Client: The target is a molybdopterin-guanine dinucleotide biosynthesis protein B (MobB) domain-containing protein from the Bacteroidota/Chlorobiota group.

Target sequence: MKNLLIIGGAARNVGKTTFIENIIRKFSTSHKIVSIKIKTIYPNDYFFHGKDVNPLSKSEPYRITEIKKEDFKSDSGRMLNAGAYKVYKIKTKAEQLLNAFNNCLSDIGENVVIICETNSLRGFVRPALYLFIKMNDIDEMKQSAKKLCKFADKIILSNGEKHDFDFNNLNIQNNSWQIKKNRI

Starting minibinder: MLSEEEQRRLLEFYRLEWEIYDQLKAEYPDLEGISKERYLELFEAKARTKVKDEEYFEEGLEVIKDRYD

In silico complex, binder last:
Amino acid sequence: MKNLLIIGGAARNVGKTTFIENIIRKFSTSHKIVSIKIKTIYPNDYFFHGKDVNPLSKSEPYRITEIKKEDFKSDSGRMLNAGAYKVYKIKTKAEQLLNAFNNCLSDIGENVVIICETNSLRGFVRPALYLFIKMNDIDEMKQSAKKLCKFADKIILSNGEKHDFDFNNLNIQNNSWQIKKNRI
Amino acid sequence: MLSEEEQRRLLEFYRLEWEIYDQLKAEYPDLEGISKERYLELFEAKARTKVKDEEYFEEGLEVIKDRYD
Repeated sequence: MKNLLIIGGAARNVGKTTFIENIIRKFSTSHKIVSIKIKTIYPNDYFFHGKDVNPLSKSEPYRITEIKKEDFKSDSGRMLNAGAYKVYKIKTKAEQLLNAFNNCLSDIGENVVIICETNSLRGFVRPALYLFIKMNDIDEMKQSAKKLCKFADKIILSNGEKHDFDFNNLNIQNNSWQIKKNRI
Repeated sequence: MLSEEEQRRLLEFYRLEWEIYDQLKAEYPDLEGISKERYLELFEAKARTKVKDEEYFEEGLEVIKDRYD
């Protein structure tokens, strides 16, 4: 998918939201950007993550929510404030991940580019770019992320606030995400 | 992306994970009150009765255990 950029990360505190906001601000005046955040639900979410205030019902294999309000407190509301054309959240069981993503795509319209915050989707689709963010001083990584980060076009190091990434290297041509590569 | 075989095995394991959870929840109504270590023991025991490919089993089990750290 030439119009798909996937942003993955090793942990919650690597600054993915700020990284994606910076991309949206850079390109939103010239391109229609659809932002998608995927939360994969596992059985262990009932033991560790506290209350899920909106759990999937038995009849919901997944839930797609379009965010239409700016909300300075939520990650998804920040994407709208940064200039995103449309913003979606997907909550899905892992087995339904590709079905949920494809259903969301049927609603985004034409002549758009997509930024998707996910790790798991990369195993099932081929984006134009997959950027993976990790902490500088931490080599620990979830086993699922280790398997998928090998597909990353770039590993980006973070201290939680700043990233070792020059956004001038990122571009969009003909609705295709591109990254500048060093030449010898 | 993962190979077609890797994708199929991963999807099968995701379905199995929820199936085992549903079985354990039916057998242990207070499942949320047990330790993560005890849950993983129960899960592993159920999974071993359902998965015949040893390499596939160990791969999937590591992914699950890692989520509990």

Consultant: All structures and binding effects here come from computation, not measurement.

Client: In the first round, does E17->P/L31->Y reduce the binder's affinity for the target?

Consultant: Yes, it reduces predicted affinity, so the starting sequence remains the working design. P17 keeps the contact with target P43 and adds Y42, while Y31 rests on target F47 as leucine did. Elsewhere, binder R67 trades its hydrogen bond to target N44 for bonds to T40 and D45. Proline may strain the first helix, though its effect isn't isolated.

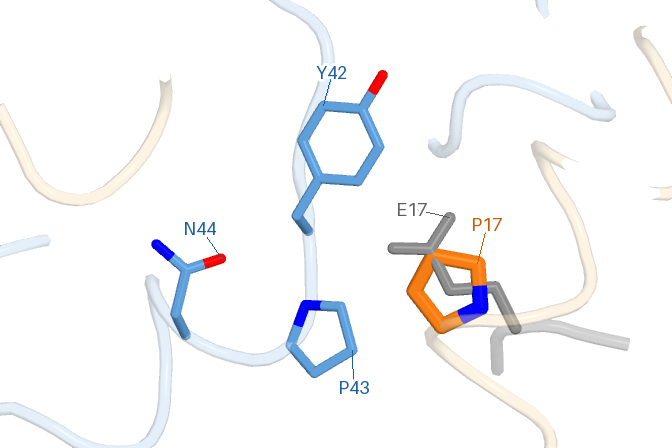
E17->P beside target Y42, P43 and N44, with the old side chain gray, the new one orange and target residues blue. Here and below, any dashes link polar atoms that lie close in one sampled model; the text goes by what most predictions agree on, which may be fewer bonds.

Client: Is the L2->F/G33->Q version a better binder than the working design?

Consultant: Yes, it's predicted to be better, and both substitutions carry forward. In the binder's opening loop, F2 keeps leucine's backbone hydrogen bond with target G123 and its packing against L148, and also reaches F151. Position 33 has no lasting target contact either way, so the added aromatic packing is the likelier cause.

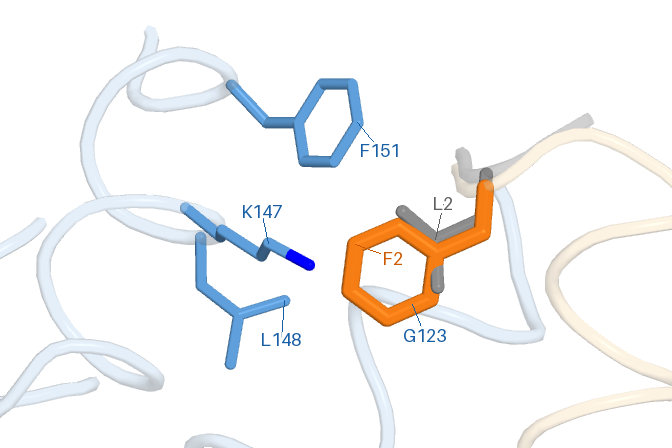
L2->F with target G123, K147, L148 and F151.

Client: With M1->L/W18->Y/E32->S/E62->M, is binding tightened or loosened?

Consultant: Loosened, by the look of the prediction. Binder W18, in the first helix, spans target I41, Y42, P43, Y46 and K93. The smaller tyrosine hydrogen-bonds to the I41 backbone but gives up Y46, and S32 lets go of target F47. L1 keeps methionine's contacts, and M62 settles against target Q143. Losing contact with two aromatic rings may outweigh the gains.

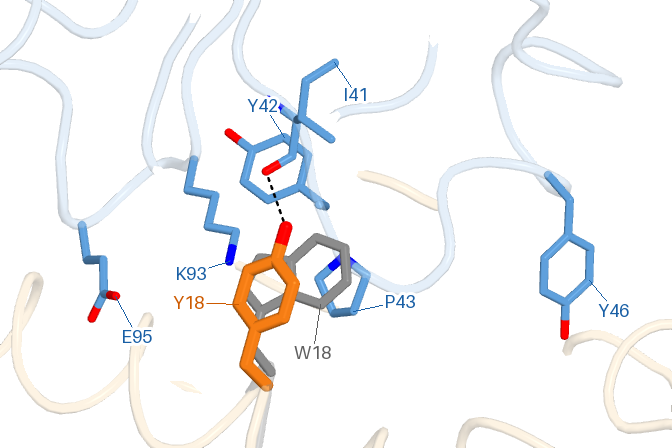
W18->Y among target I41, Y42, P43, Y46 and K93.

Client: Does E17->F/E32->V reduce affinity?

Consultant: Yes, computed affinity falls. F17 adds target Y42 to the existing P43 contact, and V32 still meets target F47, while binder D66 stops packing against target Q143. These small shifts don't clearly explain the loss.

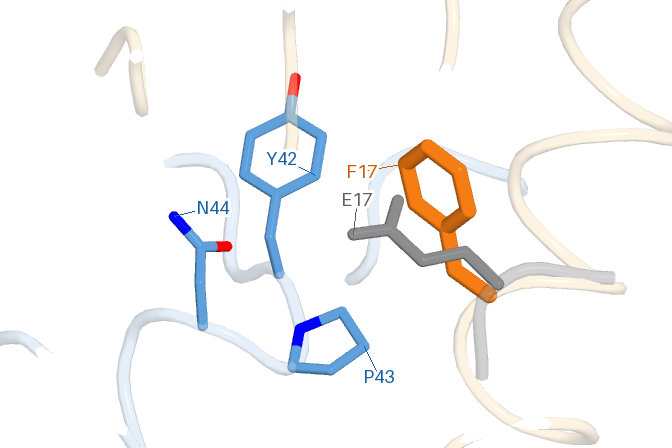
E17->F near target Y42, P43 and N44.

Client: Does L11->I/R15->I make a better binder?

Consultant: Yes, the prediction favors it, and both join the working design. These first-helix positions keep their partners: target E95 and F124 for I11, and E95 for I15. Binder Y68 shifts from target F48 to F47. Isoleucine may simply fit this surface better; a positive charge beside target E95 appears unnecessary.

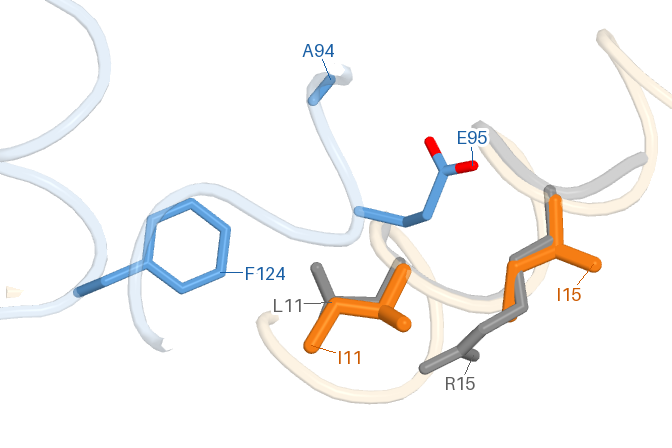
L11->I/R15->I with target A94, E95 and F124.

Client: Does M1->L/E17->L/D22->Q/R67->H tighten or loosen binding?

Consultant: It loosens modelled binding. L1 exchanges target V125 for R126, L17 stays on target P43, and Q22 loses a glancing contact with target K58. In the third helix, H67 hydrogen-bonds to target D45 instead of N44, and neighboring binder Y68 loses its packing against target N44 and F47. That could matter, but no single substitution can be blamed.

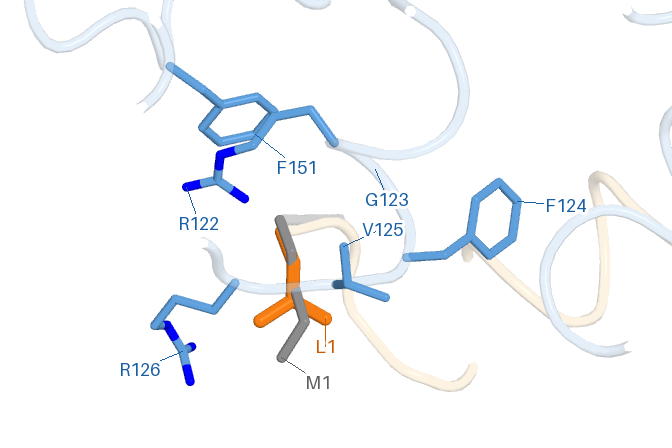
M1->L near target F124, V125 and R126.

Client: Does Y14->D/D69->S lower affinity?

Consultant: No, it raises predicted affinity, and both are kept. Binder Y14 lay against target Y42, A94 and E95. Aspartate gives up Y42 but hydrogen-bonds to the backbone of A94 and E95. A short carboxylate suits exposed backbone NH groups, which may offset the like charge on target E95. At the binder's tail, S69 and D66 also gain backbone hydrogen bonds to target K142, so either site could contribute.

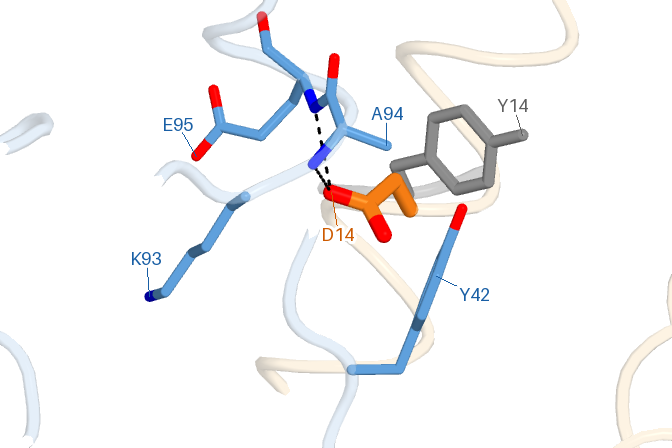
Y14->D with target Y42, K93, A94 and E95.

Client: Is I15->S/R67->E an improvement on the working design?

Consultant: No, it's expected to bind more poorly. S15 replaces packing against target E95 with a hydrogen bond. E67 leaves target Y42 and N44 to bond with K142 and S144. New hydrogen bonds must compete with water, and these may not repay the lost packing.

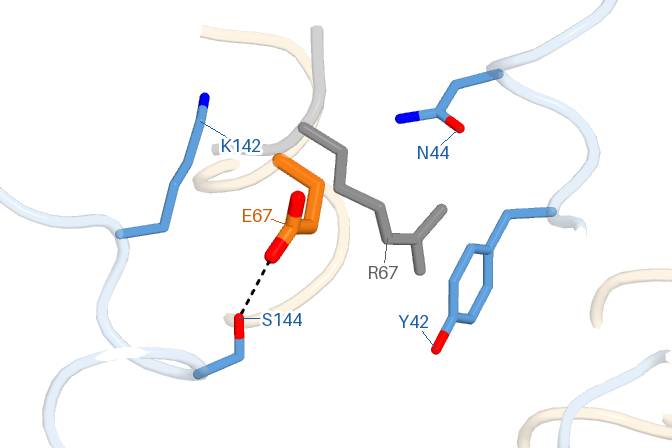
R67->E with target Y42, N44, K142 and S144.

Client: With K36->R/E59->S, is binding tighter or looser?

Consultant: Looser, according to the prediction. In the second helix, R36 lies against target F48 just as lysine did. In the third, S59 only grazes target K147, where glutamate formed a salt bridge, and binder S69 loses its bond to target K142. Removing the charge pair is a plausible cost.

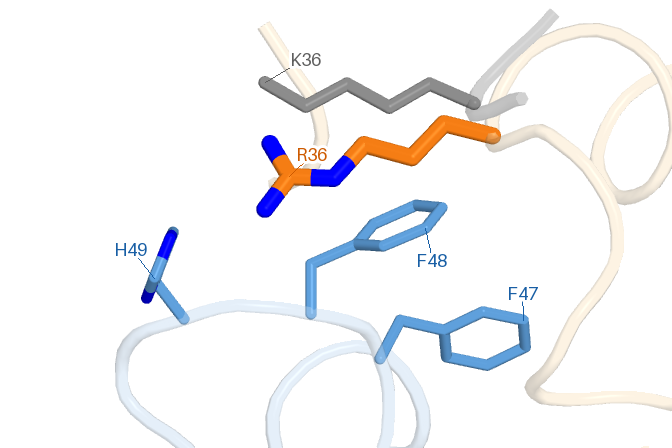
K36->R beside target F47, F48 and H49.

Client: Does M1->L/E6->A reduce affinity?

Consultant: Yes, modelled affinity drops. Binder M1 covered target F124 and V125, whereas L1 finds no stable partner. Binder A6 and L10 pick up target F151, but F2 loses its backbone hydrogen bond with target G123 and its packing against G123 and K147. The opening loop seems to settle less favorably.

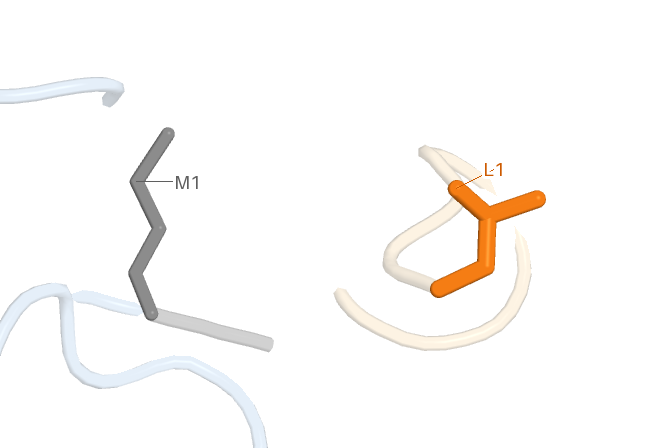
M1->L, with the old binder laid onto the new pose and no target residue close enough to draw.

Client: Is the D66->T/Y68->L version the better binder?

Consultant: No, it's predicted to be far poorer. Binder D66, near the end of the third helix, packed against and hydrogen-bonded to target K142 and Q143; threonine holds neither. L68 still meets target N44 and F48 but lacks tyrosine's bond to the N44 backbone. Even binder F2 loses its bond with target G123, suggesting that the tail helps position the whole binder.

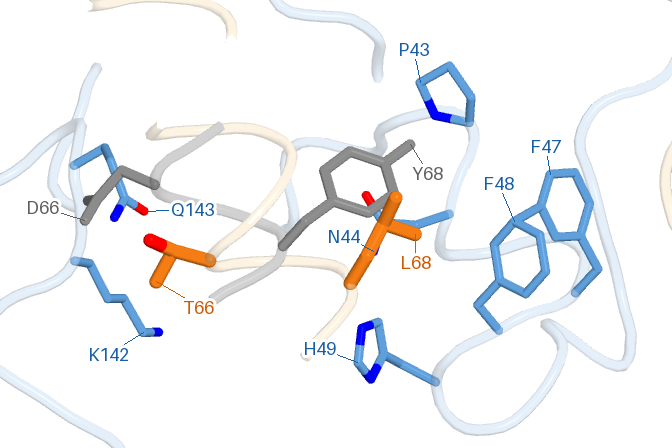
D66->T/Y68->L with target N44, F47, F48, K142 and Q143.

Client: With I34->Y/E44->R/G60->L/R67->H, is binding tightened or loosened?

Consultant: Tightened, in the prediction, and all four carry forward. H67 stays against target Y42 and bonds to N44 through its own backbone. Binder D66 gains hydrogen bonds to target S144, while the tail's backbone bonds to K142 disappear. Y34 only brushes target F47. Binder R44 and L60 make no persistent target contact, though leucine could steady the helix better than glycine. R67->H also appeared in a losing round, so it can't take the credit alone.

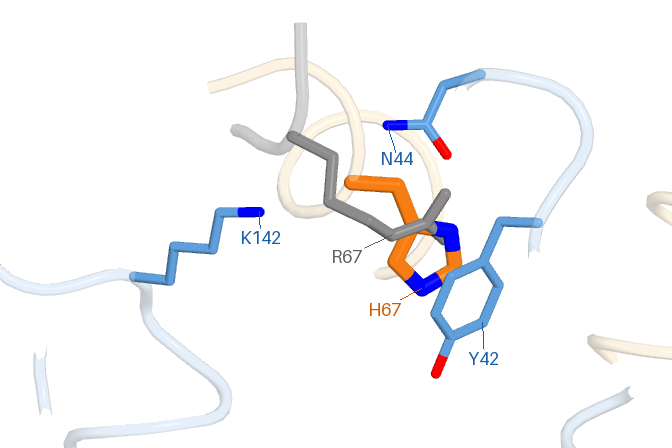
R67->H with target Y42, N44 and K142.

Client: Does F2->M/Q7->D/D14->I/D66->H cost affinity?

Consultant: Yes, predicted affinity falls sharply. The variant has no reliable placement on the target, so its contacts can't be read. The four replaced residues all made hydrogen bonds: F2 and Q7 to target G123, D14 to target A94 and E95, and D66 to target Q143 and S144. Disturbing three anchoring sites together is probably too much.

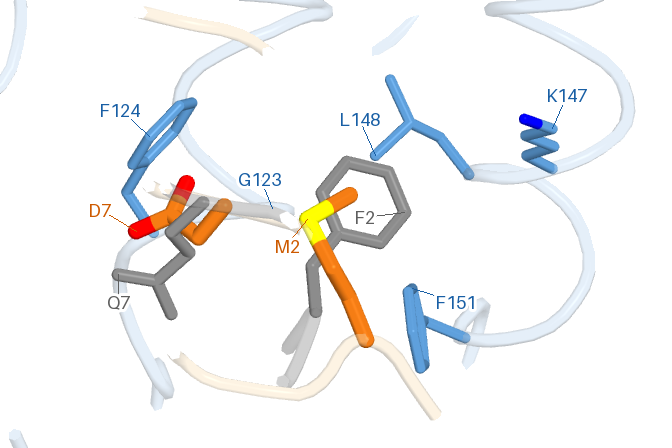
F2->M/Q7->D laid onto the earlier design's pose, near target G123, F124, L148 and F151.

Client: Does Q7->E/Y34->S give a better binder?

Consultant: No, a poorer one by computation. E7 still touches target F124 but loses glutamine's hydrogen bond to the G123 backbone, probably because a carboxylate cannot donate to a carbonyl as an amide can. Binder L10 also leaves target F124, and S34 loses a faint contact with target F47.

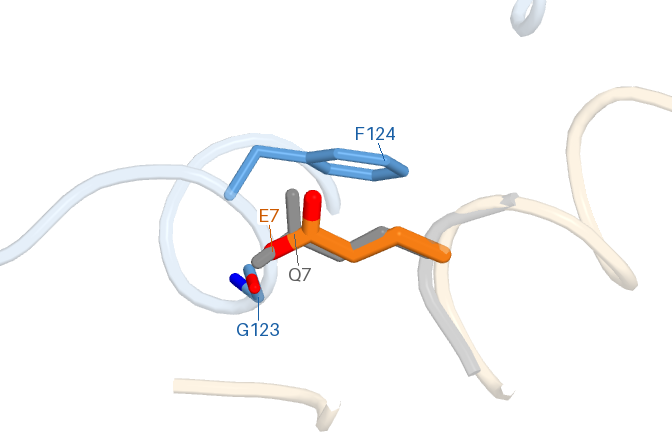
Q7->E beside target G123 and F124.

Client: Does F2->Y/L31->I tighten or loosen binding?

Consultant: Seemingly neither: predicted binding is about the same, so the working design stands. Y2 keeps the backbone bond with target G123 and the packing against L148 and F151, though not K147. I31 makes lighter contact with target F47 than leucine did. Either aromatic ring appears acceptable at binder position 2.

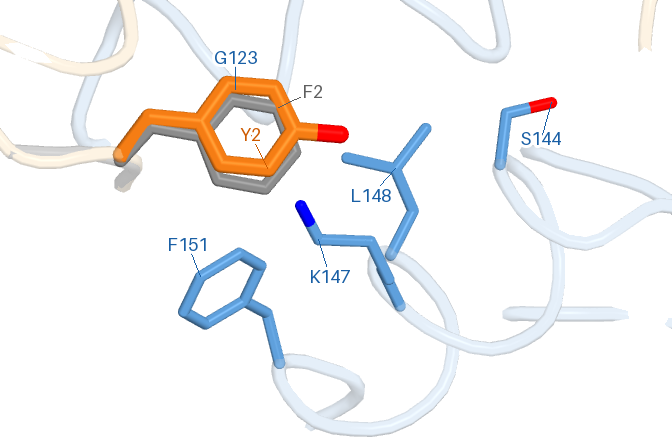
F2->Y with target G123, K147, L148 and F151.

Client: Does E17->K/D66->P reduce affinity?

Consultant: Yes, the computed loss is large. P66 only skims target Q143, losing aspartate's hydrogen bonds to Q143 and S144, and K17 scarcely reaches target Y42 and P43. Binder W18 also loses target Y46, while binder Y21 and E32 lose F47. As with the other replacements of D66, removing its polar anchor is a likely cause.

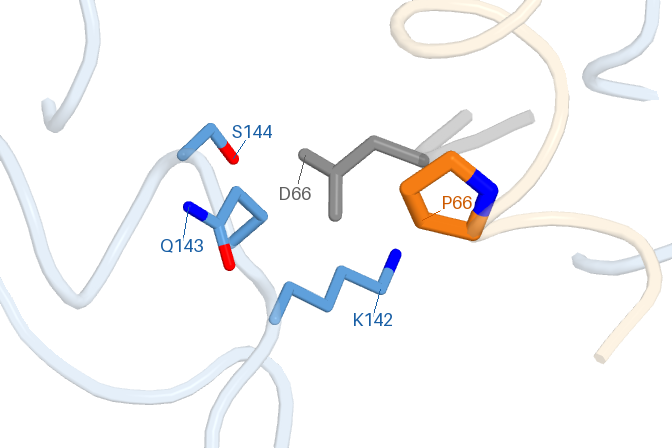
D66->P beside target K142, Q143 and S144.

Client: Is E32->A/Y68->M better than the working design?

Consultant: No, they're predicted to be on par, and neither substitution is kept. A32 retains only slight contact with target Y46 and F47. M68 stays against target N44 but loses the hydrogen bond there and the F47 contact. This tolerance suggests that D66->T was the costlier half of D66->T/Y68->L.

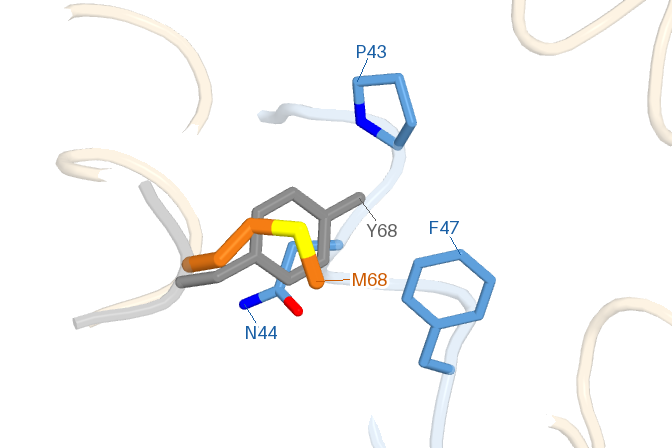
Y68->M with target P43, N44 and F47.

Client: With Y21->L/E32->Y, is binding tightened or loosened?

Consultant: Loosened, going by the prediction. L21, in the first helix, touches target P43 and F47 as tyrosine did, while Y32 keeps target F47 but loses Y46. A flat ring at position 21 may suit those partners better, though the contacts alone don't settle it.

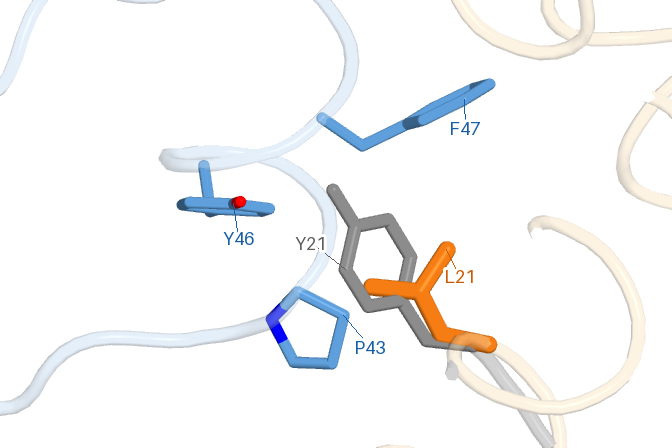
Y21->L with target P43, Y46 and F47.

Client: Which design comes out best overall?

Consultant: The working design from round twelve, predicted to bind far better than the start. It carries L2->F/L11->I/Y14->D/R15->I/G33->Q/I34->Y/E44->R/G60->L/R67->H/D69->S.

Its sequence is: MFSEEEQRRLIEFDILEWEIYDQLKAEYPDLEQYSKERYLELFRAKARTKVKDEEYFEELLEVIKDHYS

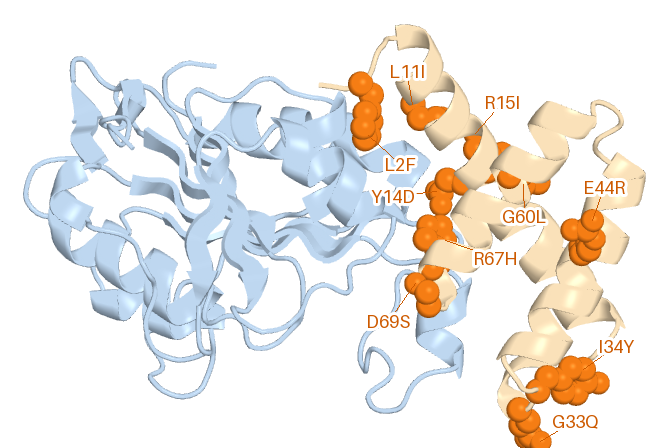
The whole final complex, with the target pale blue, the binder pale orange and side chains that differ from the start as orange spheres.

Client: What does this target want from a binder?

Consultant: The substitutions came in groups, so individual preferences are inferences. The predictions favor an aromatic residue at binder position 2 against target L148 and F151, with methionine at 1 and a hydrogen-bond donor such as glutamine at 7 for the target G123 backbone. Around target A94, E95 and F124, they favor isoleucines at binder 11 and 15 and a backbone-binding aspartate at 14.

The target's ring-rich stretch from Y42 to F47 appears to suit binder W18 and Y21, with glutamate retained at 17. In the third helix, the predictions favor keeping E59 and especially D66, which bonds to target Q143 and S144, with histidine or arginine at 67 against target Y42 and N44. Binder positions 31, 32 and 68 tolerate some changes.

They argue against proline in these helices, acidic residues at binder 7 or 67, trading established packing for new hydrogen bonds, and above all replacing binder D66, a change shared by every large predicted loss.